# Side-chain recognition between an antibody Fv and Spiroplasma Prp

The target is Prp, a ribosomal processing cysteine protease from Spiroplasma. Its site combines a helix face with neighboring strands and loops.

Target sequence: MVQAKVTFREQTIQLIEITGHAEAGEFGNDLVCAGITAIVSGALNGLDLLHHSKVKLTVLENQIIIKVIKQDSDLQKLLQFLLIQLQTINVQYPKNFAIEEVL

Starting Fv: VH: EVQLLESGGGLVQPGGSLRLSCAASGLISNNYMLTWVRQAPGKGLEWVSGIVAVNGKIYYADSVKGRFTISRDNSKNTLYLQMNSLRAEDTAVYYCAKFNGSRNLFDYWGQGTLVTVSS VL: DIQMTQSPSSLSASVGDRVTITCRSSQGIDRFFAWYQQKPEKAPQSLIYAATKLQSGVPSRFSGSGSGTDFTLTISNLQPEDFATYYCQQYDEGLITFGGGTKVEIK

Structure prediction before any mutation:
């Protein structure tokens, strides 16, 4: 089961943690996992290219961490866009993907 | 913090119409459904209708389908319930409630507004 | 629609008792299941989500169990503030159903 944890501070996104998405094993038959992997991989590359100095990206075998280092209004729009994409999957496939939001 | 404030309750005759409003504030993300839940005097809870924030999908309980219309004005962050063809059994306190999409429970409730349907 | 059959409809108990309330769904509903406490003239308050997980600030004397069609709320060492009406709730793809409620009264 893929899980995302999103931590807010002062009504902005501070931290996004994604676990259980690993492609290191034979996960090729889980369409929900594949969709999340595609969304997150694109977001990681975009954040790295557009906001390199304002975000710390950590990618491990079964964990992805997106941490805000310096708040920026354009960065927040990109993070909100990512969150909305993840939420769209979550509401359609709640048994396959869970999102916890910490305020 | 999340705050939900209902208005628009009152006395109405059978067959009449009434529109409830819920002013919402403090909603930080889109991982929720805004809902109406009602409770007849001395009775249990009954979910009525809801709107999923992220995709706008609307759901109704069978007891109100075709008579009630839920809507949301995103610019004013206000939830509405248009109630038509009211019946005596629609008499209840109507709560605006936030359904948390992470935990699948109601985490915030308004104070409720009383709707009385009688001649 | 999924129907929730909650039992008993009422029960009498003394402070210190162990109380068990059950809900049965007409169909399997995994862990999308919650319990609420309601005191007279107040909105309900959530106790348990995902069938077994305590909400923040809820005393550990409350516990939930079950899966599939059969779910249980247990109150150990009943306290004076626990005399209230309890509701179960399920969620299935946008539709929500409450149980009929269980009134817990002083014996």
């Amino acid at each position: 089961m893929v899980q995302a944890k999103v931590t807010f501070r002062e009504q902005t996104i501070q931290l996004i943690e994604i676990t259980g998405h690993a492609e290191a094993g034979e996960f090729g038959n889980d369409l929900v996992c594949a969709g999340i992997t595609a969304i997150v991989s694109g977001a990681l590359n975009g954040l790295d290219l557009l906001h390199h100095s304002k975000v710390k990206l950590t990618v491990l075998e079964n964990q992805i961490i997106i941490k805000v280092i310096k708040q920026d209004s354009d960065l927040q729009k990109l993070l909100q866009f990512l969150l909305i994409q993840l939420q769209t999957i979550n509401v359609q496939y709640p048994k396959n993907f869970a999102i916890e939001e910490v305020l | 913090e999340v705050q939900l404030l209902e208005s628009g309750g009152g006395l109405v005759q059978p067959g009449g119409s009434l529109r409830l409003s819920c002013a919402a504030s403090g909603l930080i993300s889109n991982n929720y459904m805004l809902t109406w839940v009602r409770q007849a005097p001395g009775k249990g809870l009954e979910w009525v209708s809801g709107i999923v924030a992220v995709n706008g999908k609307i759901y109704y309980a069978d007891s109100v389908k075709g008579r009630f219309t839920i809507s949301r004005d995103n610019s004013k962050n206000t939830l509405y319930l248009q109630m038509n063809s009211l019946r005596a059994e629609d008499t209840a306190v109507y709560y605006c409630a936030k359904f948390n999409g992470s935990r699948n429970l109601f985490d915030y409730w308004g104070q409720g507004t009383l709707v009385t349907v009688s001649s | 629609d999924i129907q929730m059959t909650q039992s008993p409809s009422s029960l009498s108990a003394s402070v210190g008792d162990r109380v068990t309330i059950t809900c049965r769904s007409s169909q399997g509903i995994d862990r999308f299941f919650a319990w609420y406490q309601q005191k007279p003239e107040k909105a309900p308050q959530s106790l348990i989500y995902a069938a077994t997980k305590l909400q923040s600030g809820v005393p550990s004397r409350f516990s939930g169990s079950g899966s599939g069609t059969d779910f249980t709320l247990t109150i150990s060492n009943l306290q004076p503030e626990d005399f209230a009406t309890y509701y179960c709730q399920q969620y299935d793809e946008g539709l929500i159903t409450f149980g009929g409620g269980t009134k817990v009264e002083i014996k």

No binding is measured here; every structure and outcome is a computed prediction. Antibody residues carry H: (heavy) or L: (light) and are numbered sequentially along each chain; target residues have no prefix. Each variant is compared with the baseline, the best design so far.

1. The variant H:p.Gly101Ala/L:p.Phe32Trp gives a predicted loss of affinity. Neither original residue, in CDR-H3 and CDR-L1 respectively, holds a steady target contact. Both swaps add bulk, but the variant has no reliable pose, and their effects cannot be separated.

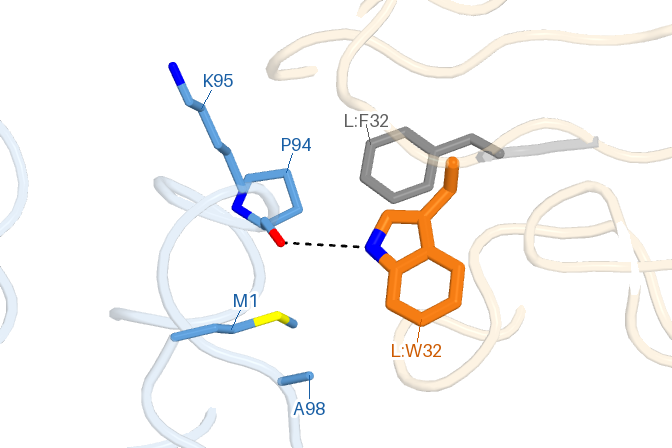
L:p.Phe32Trp near Met1, Pro94, Lys95 and Ala98, with the old side chain gray, the new one orange and target residues blue. Throughout, dashed lines are the polar contacts of just the one model drawn; the text counts only contacts that most of the models share.

2. With H:p.Ile28Thr in place, the binder is predicted to fall far below the baseline. In CDR-H1, H:Ile28 rests against the loop residues Gln11 and Leu103. Threonine is smaller and more polar, so it may cover them poorly, although the variant's placement is uncertain.

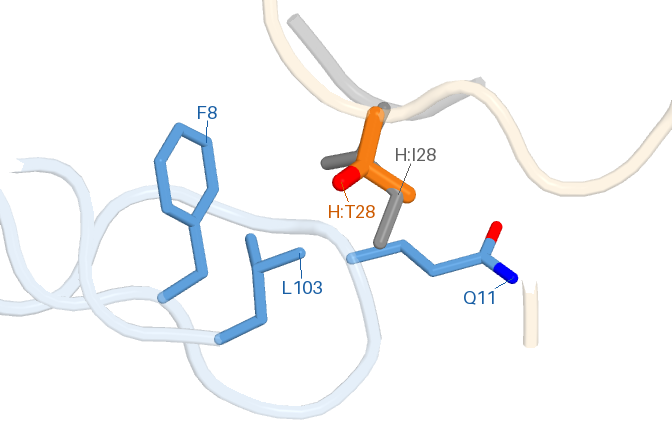
H:p.Ile28Thr laid onto the earlier pose, near Phe8, Gln11 and Leu103.

3. The binder is changed by H:p.Asn31Tyr, and predicted binding is severely impaired. The CDR-H1 asparagine lies against Glu101 on a target strand. No dependable pose emerges with tyrosine, whose rigid ring may be too large here.

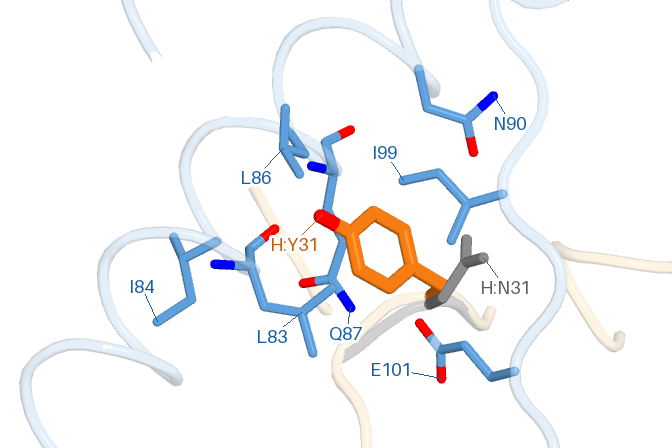
H:p.Asn31Tyr laid onto the earlier pose, near Ile84, Gln87, Asn90, Ile99 and Glu101.

4. For H:p.Ser29Asn/H:p.Ser102Tyr, the prediction is a large loss of affinity. H:Ser29 in CDR-H1 hydrogen-bonds to Glu101, and H:Ser102 in CDR-H3 to the Ile99 backbone. Larger side chains could disturb either short-range bond, but the pose is unresolved and neither swap can be singled out.

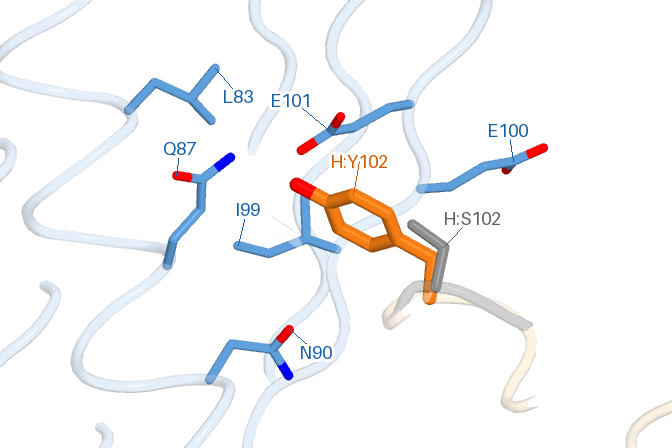
H:p.Ser102Tyr laid onto the earlier pose, near Asn90, Ile99, Glu100 and Glu101.

5. Carrying L:p.Asp30Asn, the binder greatly underperforms the baseline in the prediction. The CDR-L1 aspartate forms a salt bridge with Lys95. Asparagine keeps the shape but removes the charge, which may explain why this variant finds no convincing pose.

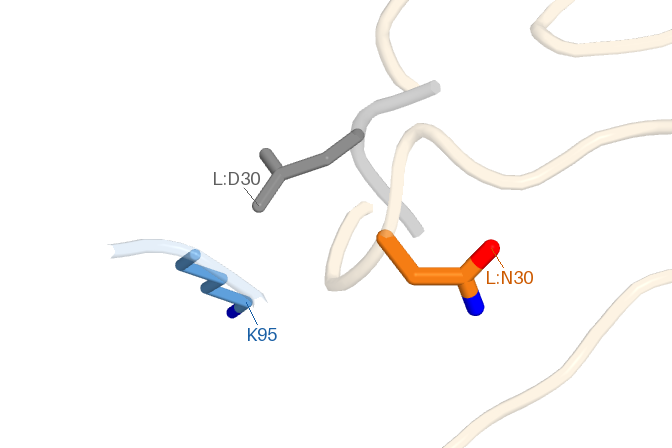
L:p.Asp30Asn laid onto the earlier pose, near Lys95.

6. The swap H:p.Asn104Tyr strongly enhances predicted binding. The CDR-H3 asparagine has no stable contact, and tyrosine only grazes Asn90 and Pro94. Elsewhere, L:Arg31 meets Met1, while the L:Asp30 salt bridge to Lys95 disappears. These contacts hardly explain so large a gain; the ring may help shape its own loop. This variant becomes the baseline.

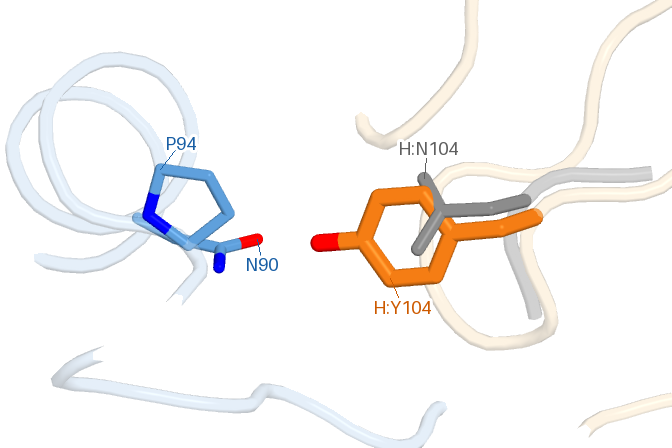
H:p.Asn104Tyr near Asn90 and Pro94.

7. The variant H:p.Asn30His/H:p.Gly101Met gives a predicted gain of affinity. In CDR-H1, H:Asn30 only brushes Ile84 and Gln87, whereas histidine packs against Ile84. H:Gly101 skims Asn90 and Ile99, whereas methionine lies on Val91. H:Asn31 also shifts from Glu101 to Gln87. Better coverage of the helix's hydrophobic residues is a plausible cause, though this variant alone cannot apportion credit. Both swaps are kept.

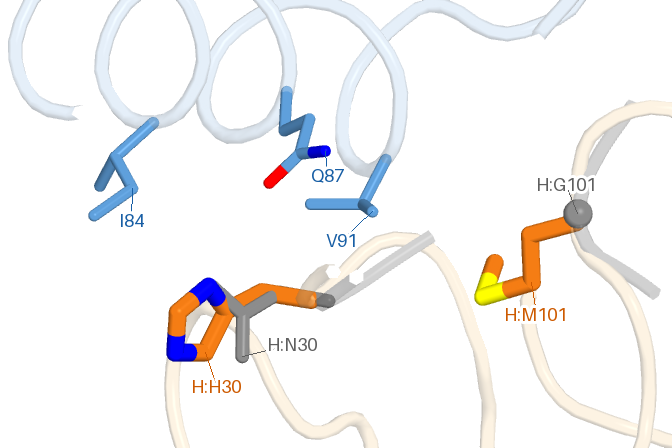
H:p.Asn30His/H:p.Gly101Met near Ile84, Gln87 and Val91.

8. With H:p.Ser29Tyr in place, the binder is expected to trail the baseline by a wide margin. Tyrosine trades the Glu101 hydrogen bond for packing on Phe8 and a bond to the Gln11 backbone. H:Val54 gains Thr88, but H:Ile28 loses Leu103. The new contacts apparently cannot replace the serine's bond.

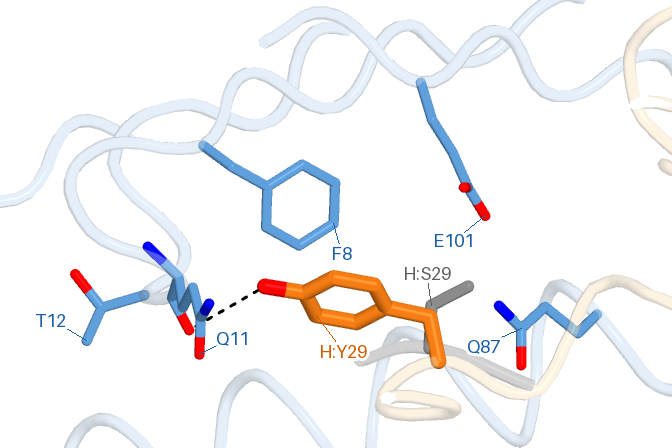
H:p.Ser29Tyr near Phe8, Gln11, Thr12, Gln87 and Glu101.

9. The binder is changed by H:p.Ser29Asp, and a severe impairment of modelled binding follows. No trustworthy pose remains. Aspartate replaces a hydrogen-bond donor with a negative charge, which Glu101 would probably repel.

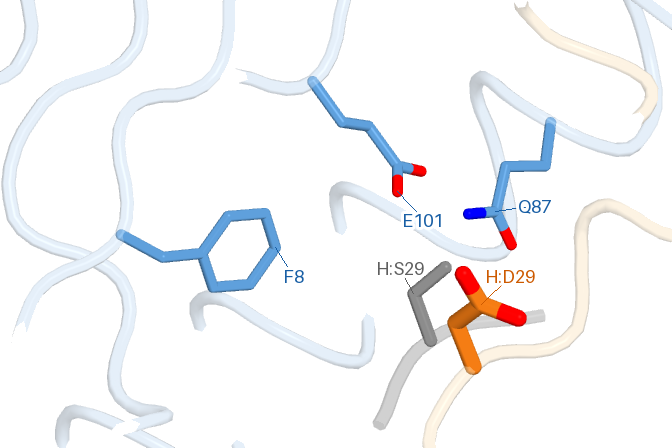
H:p.Ser29Asp near Phe8, Gln87 and Glu101.

10. For the reversion H:p.His30Asn, the prediction is essentially no change in affinity. Packing on Ile84 gives way to light contact with Ile84 and Gln87. The histidine thus seems dispensable, which points to H:Met101 as the source of the gain in variant 7. The baseline retains histidine.

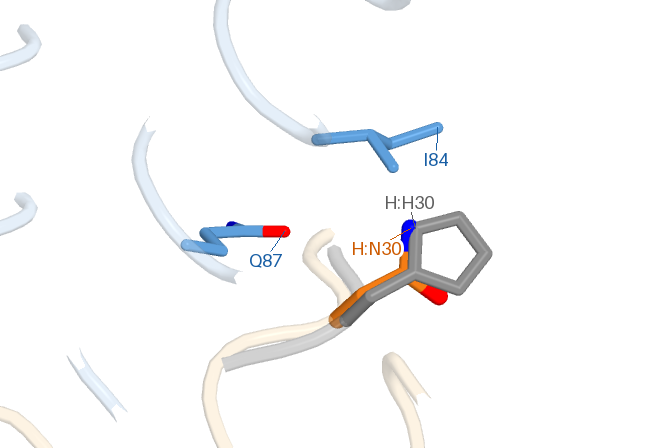
H:p.His30Asn near Ile84 and Gln87.

11. With H:p.Asn31Tyr, now on the current baseline, predicted binding is far weaker. Asparagine rests on Gln87; tyrosine also reaches Asn90, Ile99 and Glu101 and hydrogen-bonds to Asn90. However, H:His30 leaves Ile84. The added contacts do not explain the loss, but accommodating the ring may displace the loop.

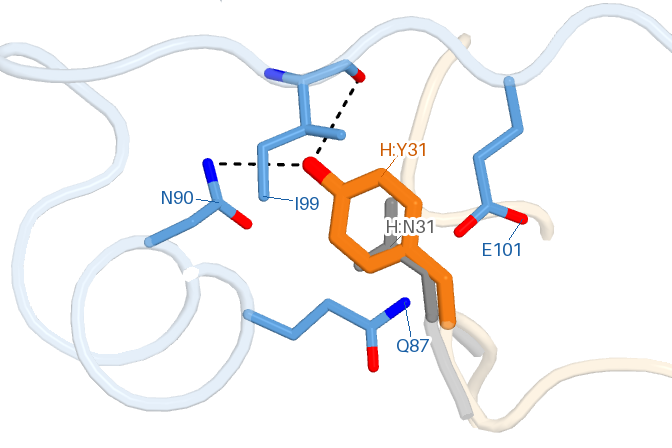
H:p.Asn31Tyr near Gln87, Asn90, Ile99 and Glu101.

12. The swap H:p.Ser102Ala impairs predicted binding. Without the hydroxyl, the hydrogen bond to the Ile99 backbone is gone, and alanine makes only glancing contact with Ile99 and Glu100. The target strand's backbone appears to need a polar partner.

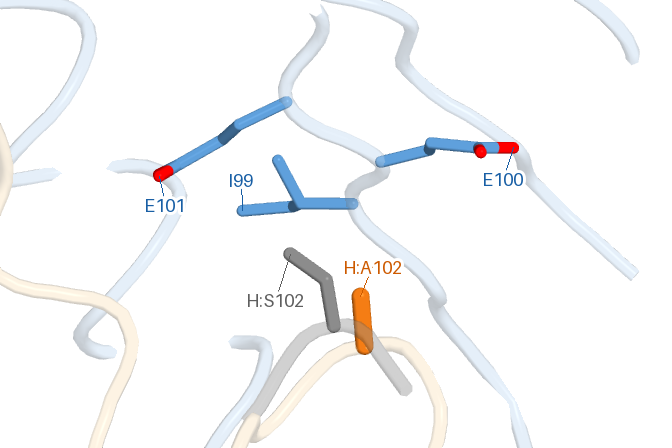
H:p.Ser102Ala near Ile99, Glu100 and Glu101.

13. The variant H:p.Asn31Leu gives a predicted gain of affinity. Leucine keeps the Gln87 contact and adds Ile99 and Glu101, spanning helix and strand. H:Ser29 gains a hydrogen bond to Gln87, while H:Ile28 loses Leu103. Nonpolar but close to asparagine in size, leucine probably fills this space without tyrosine's crowding. It joins the baseline.

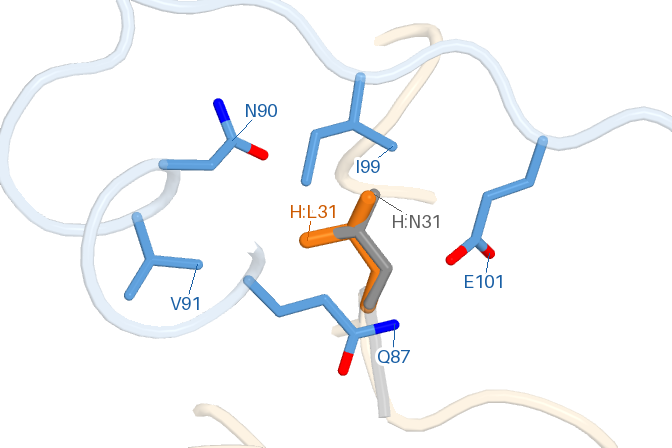
H:p.Asn31Leu near Gln87, Asn90, Val91, Ile99 and Glu101.

14. With H:p.Ser29His in place, the binder is predicted to underperform the baseline. Histidine lies against Phe8 and Leu103 but gives up the hydrogen bonds to Gln87 and Glu101, and H:Ile28 loses contact with Phe8. Again, ring packing seems a poor substitute for a small, well-placed hydroxyl.

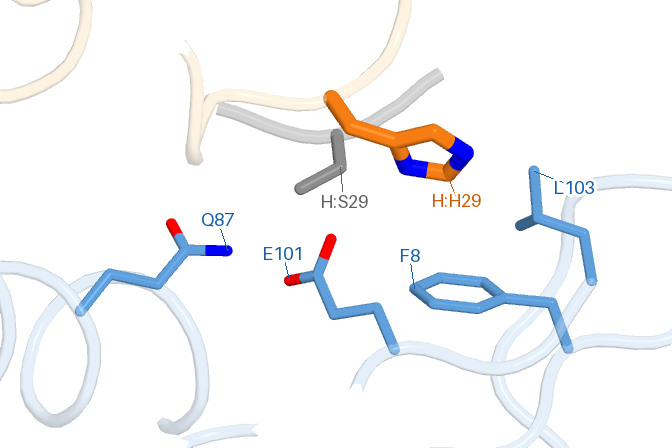
H:p.Ser29His near Phe8, Gln87, Glu101 and Leu103.

15. The binder is changed by H:p.Val54Pro, and computed binding is heavily impaired. In CDR-H2, valine covers Gln87 and Val91; proline keeps only Gln87, and H:His30 comes away from Ile84. Lost hydrophobic contact and proline's constraint on the backbone may both contribute.

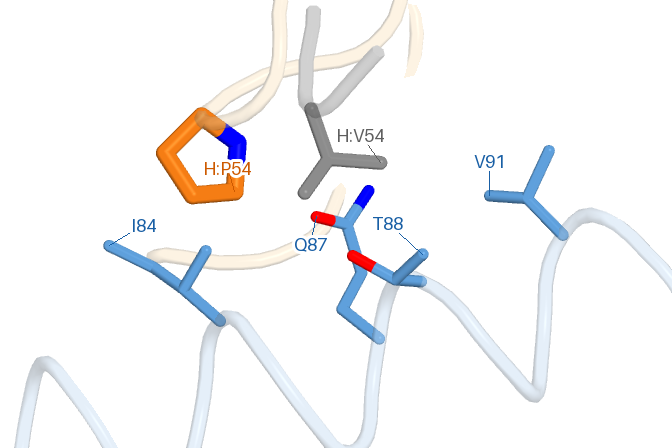
H:p.Val54Pro near Ile84, Gln87, Thr88 and Val91.

The best design is variant 13, which carries H:p.Asn30His/H:p.Asn31Leu/H:p.Gly101Met/H:p.Asn104Tyr. It is predicted to bind far better than the starting Fv, with a confidently modelled interface.

Final Fv: VH: EVQLLESGGGLVQPGGSLRLSCAASGLISHLYMLTWVRQAPGKGLEWVSGIVAVNGKIYYADSVKGRFTISRDNSKNTLYLQMNSLRAEDTAVYYCAKFNMSRYLFDYWGQGTLVTVSS VL: DIQMTQSPSSLSASVGDRVTITCRSSQGIDRFFAWYQQKPEKAPQSLIYAATKLQSGVPSRFSGSGSGTDFTLTISNLQPEDFATYYCQQYDEGLITFGGGTKVEIK

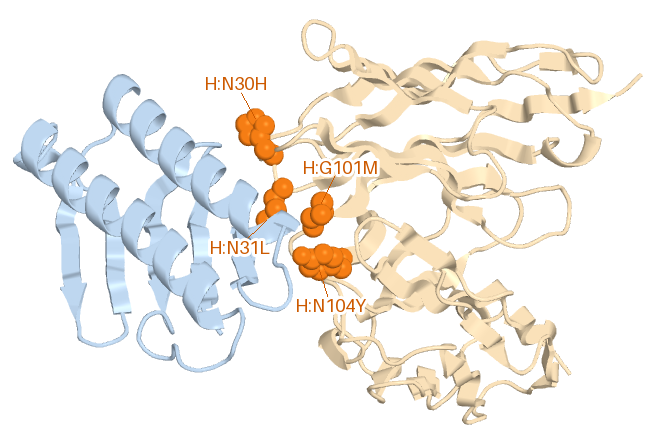
The final complex, with the target pale blue, the binder pale orange and side chains that differ from the start as orange spheres.

The predictions favor nonpolar coverage of the target helix together with small hydrogen-bonding residues along the strand. Val91 is covered by H:Val52, H:Val54 and H:Met101, while a medium-sized aliphatic residue, H:Leu31, bridges Gln87, Ile99 and Glu101. Serine suits both polar anchors: H:Ser29 bonds to Gln87 and Glu101, and H:Ser102 to the backbone of Ile99 and Glu101. At the margins, H:Ile28 meets Phe8 and Gln11, and L:Phe32 meets Pro94 and Lys95. Tyrosine is favored at H:104 despite little direct contact, and H:30 accepts histidine or asparagine.

The predictions disfavor rings or negative charge at H:29, tyrosine at H:31, proline at H:54 and removal of the H:102 hydroxyl. On the starting design, they also disfavor threonine at H:28 and asparagine at L:30, although the L:Asp30 salt bridge is absent from the final interface. Additional contacts alone do not ensure better predicted binding, especially when they replace the serine hydrogen bonds.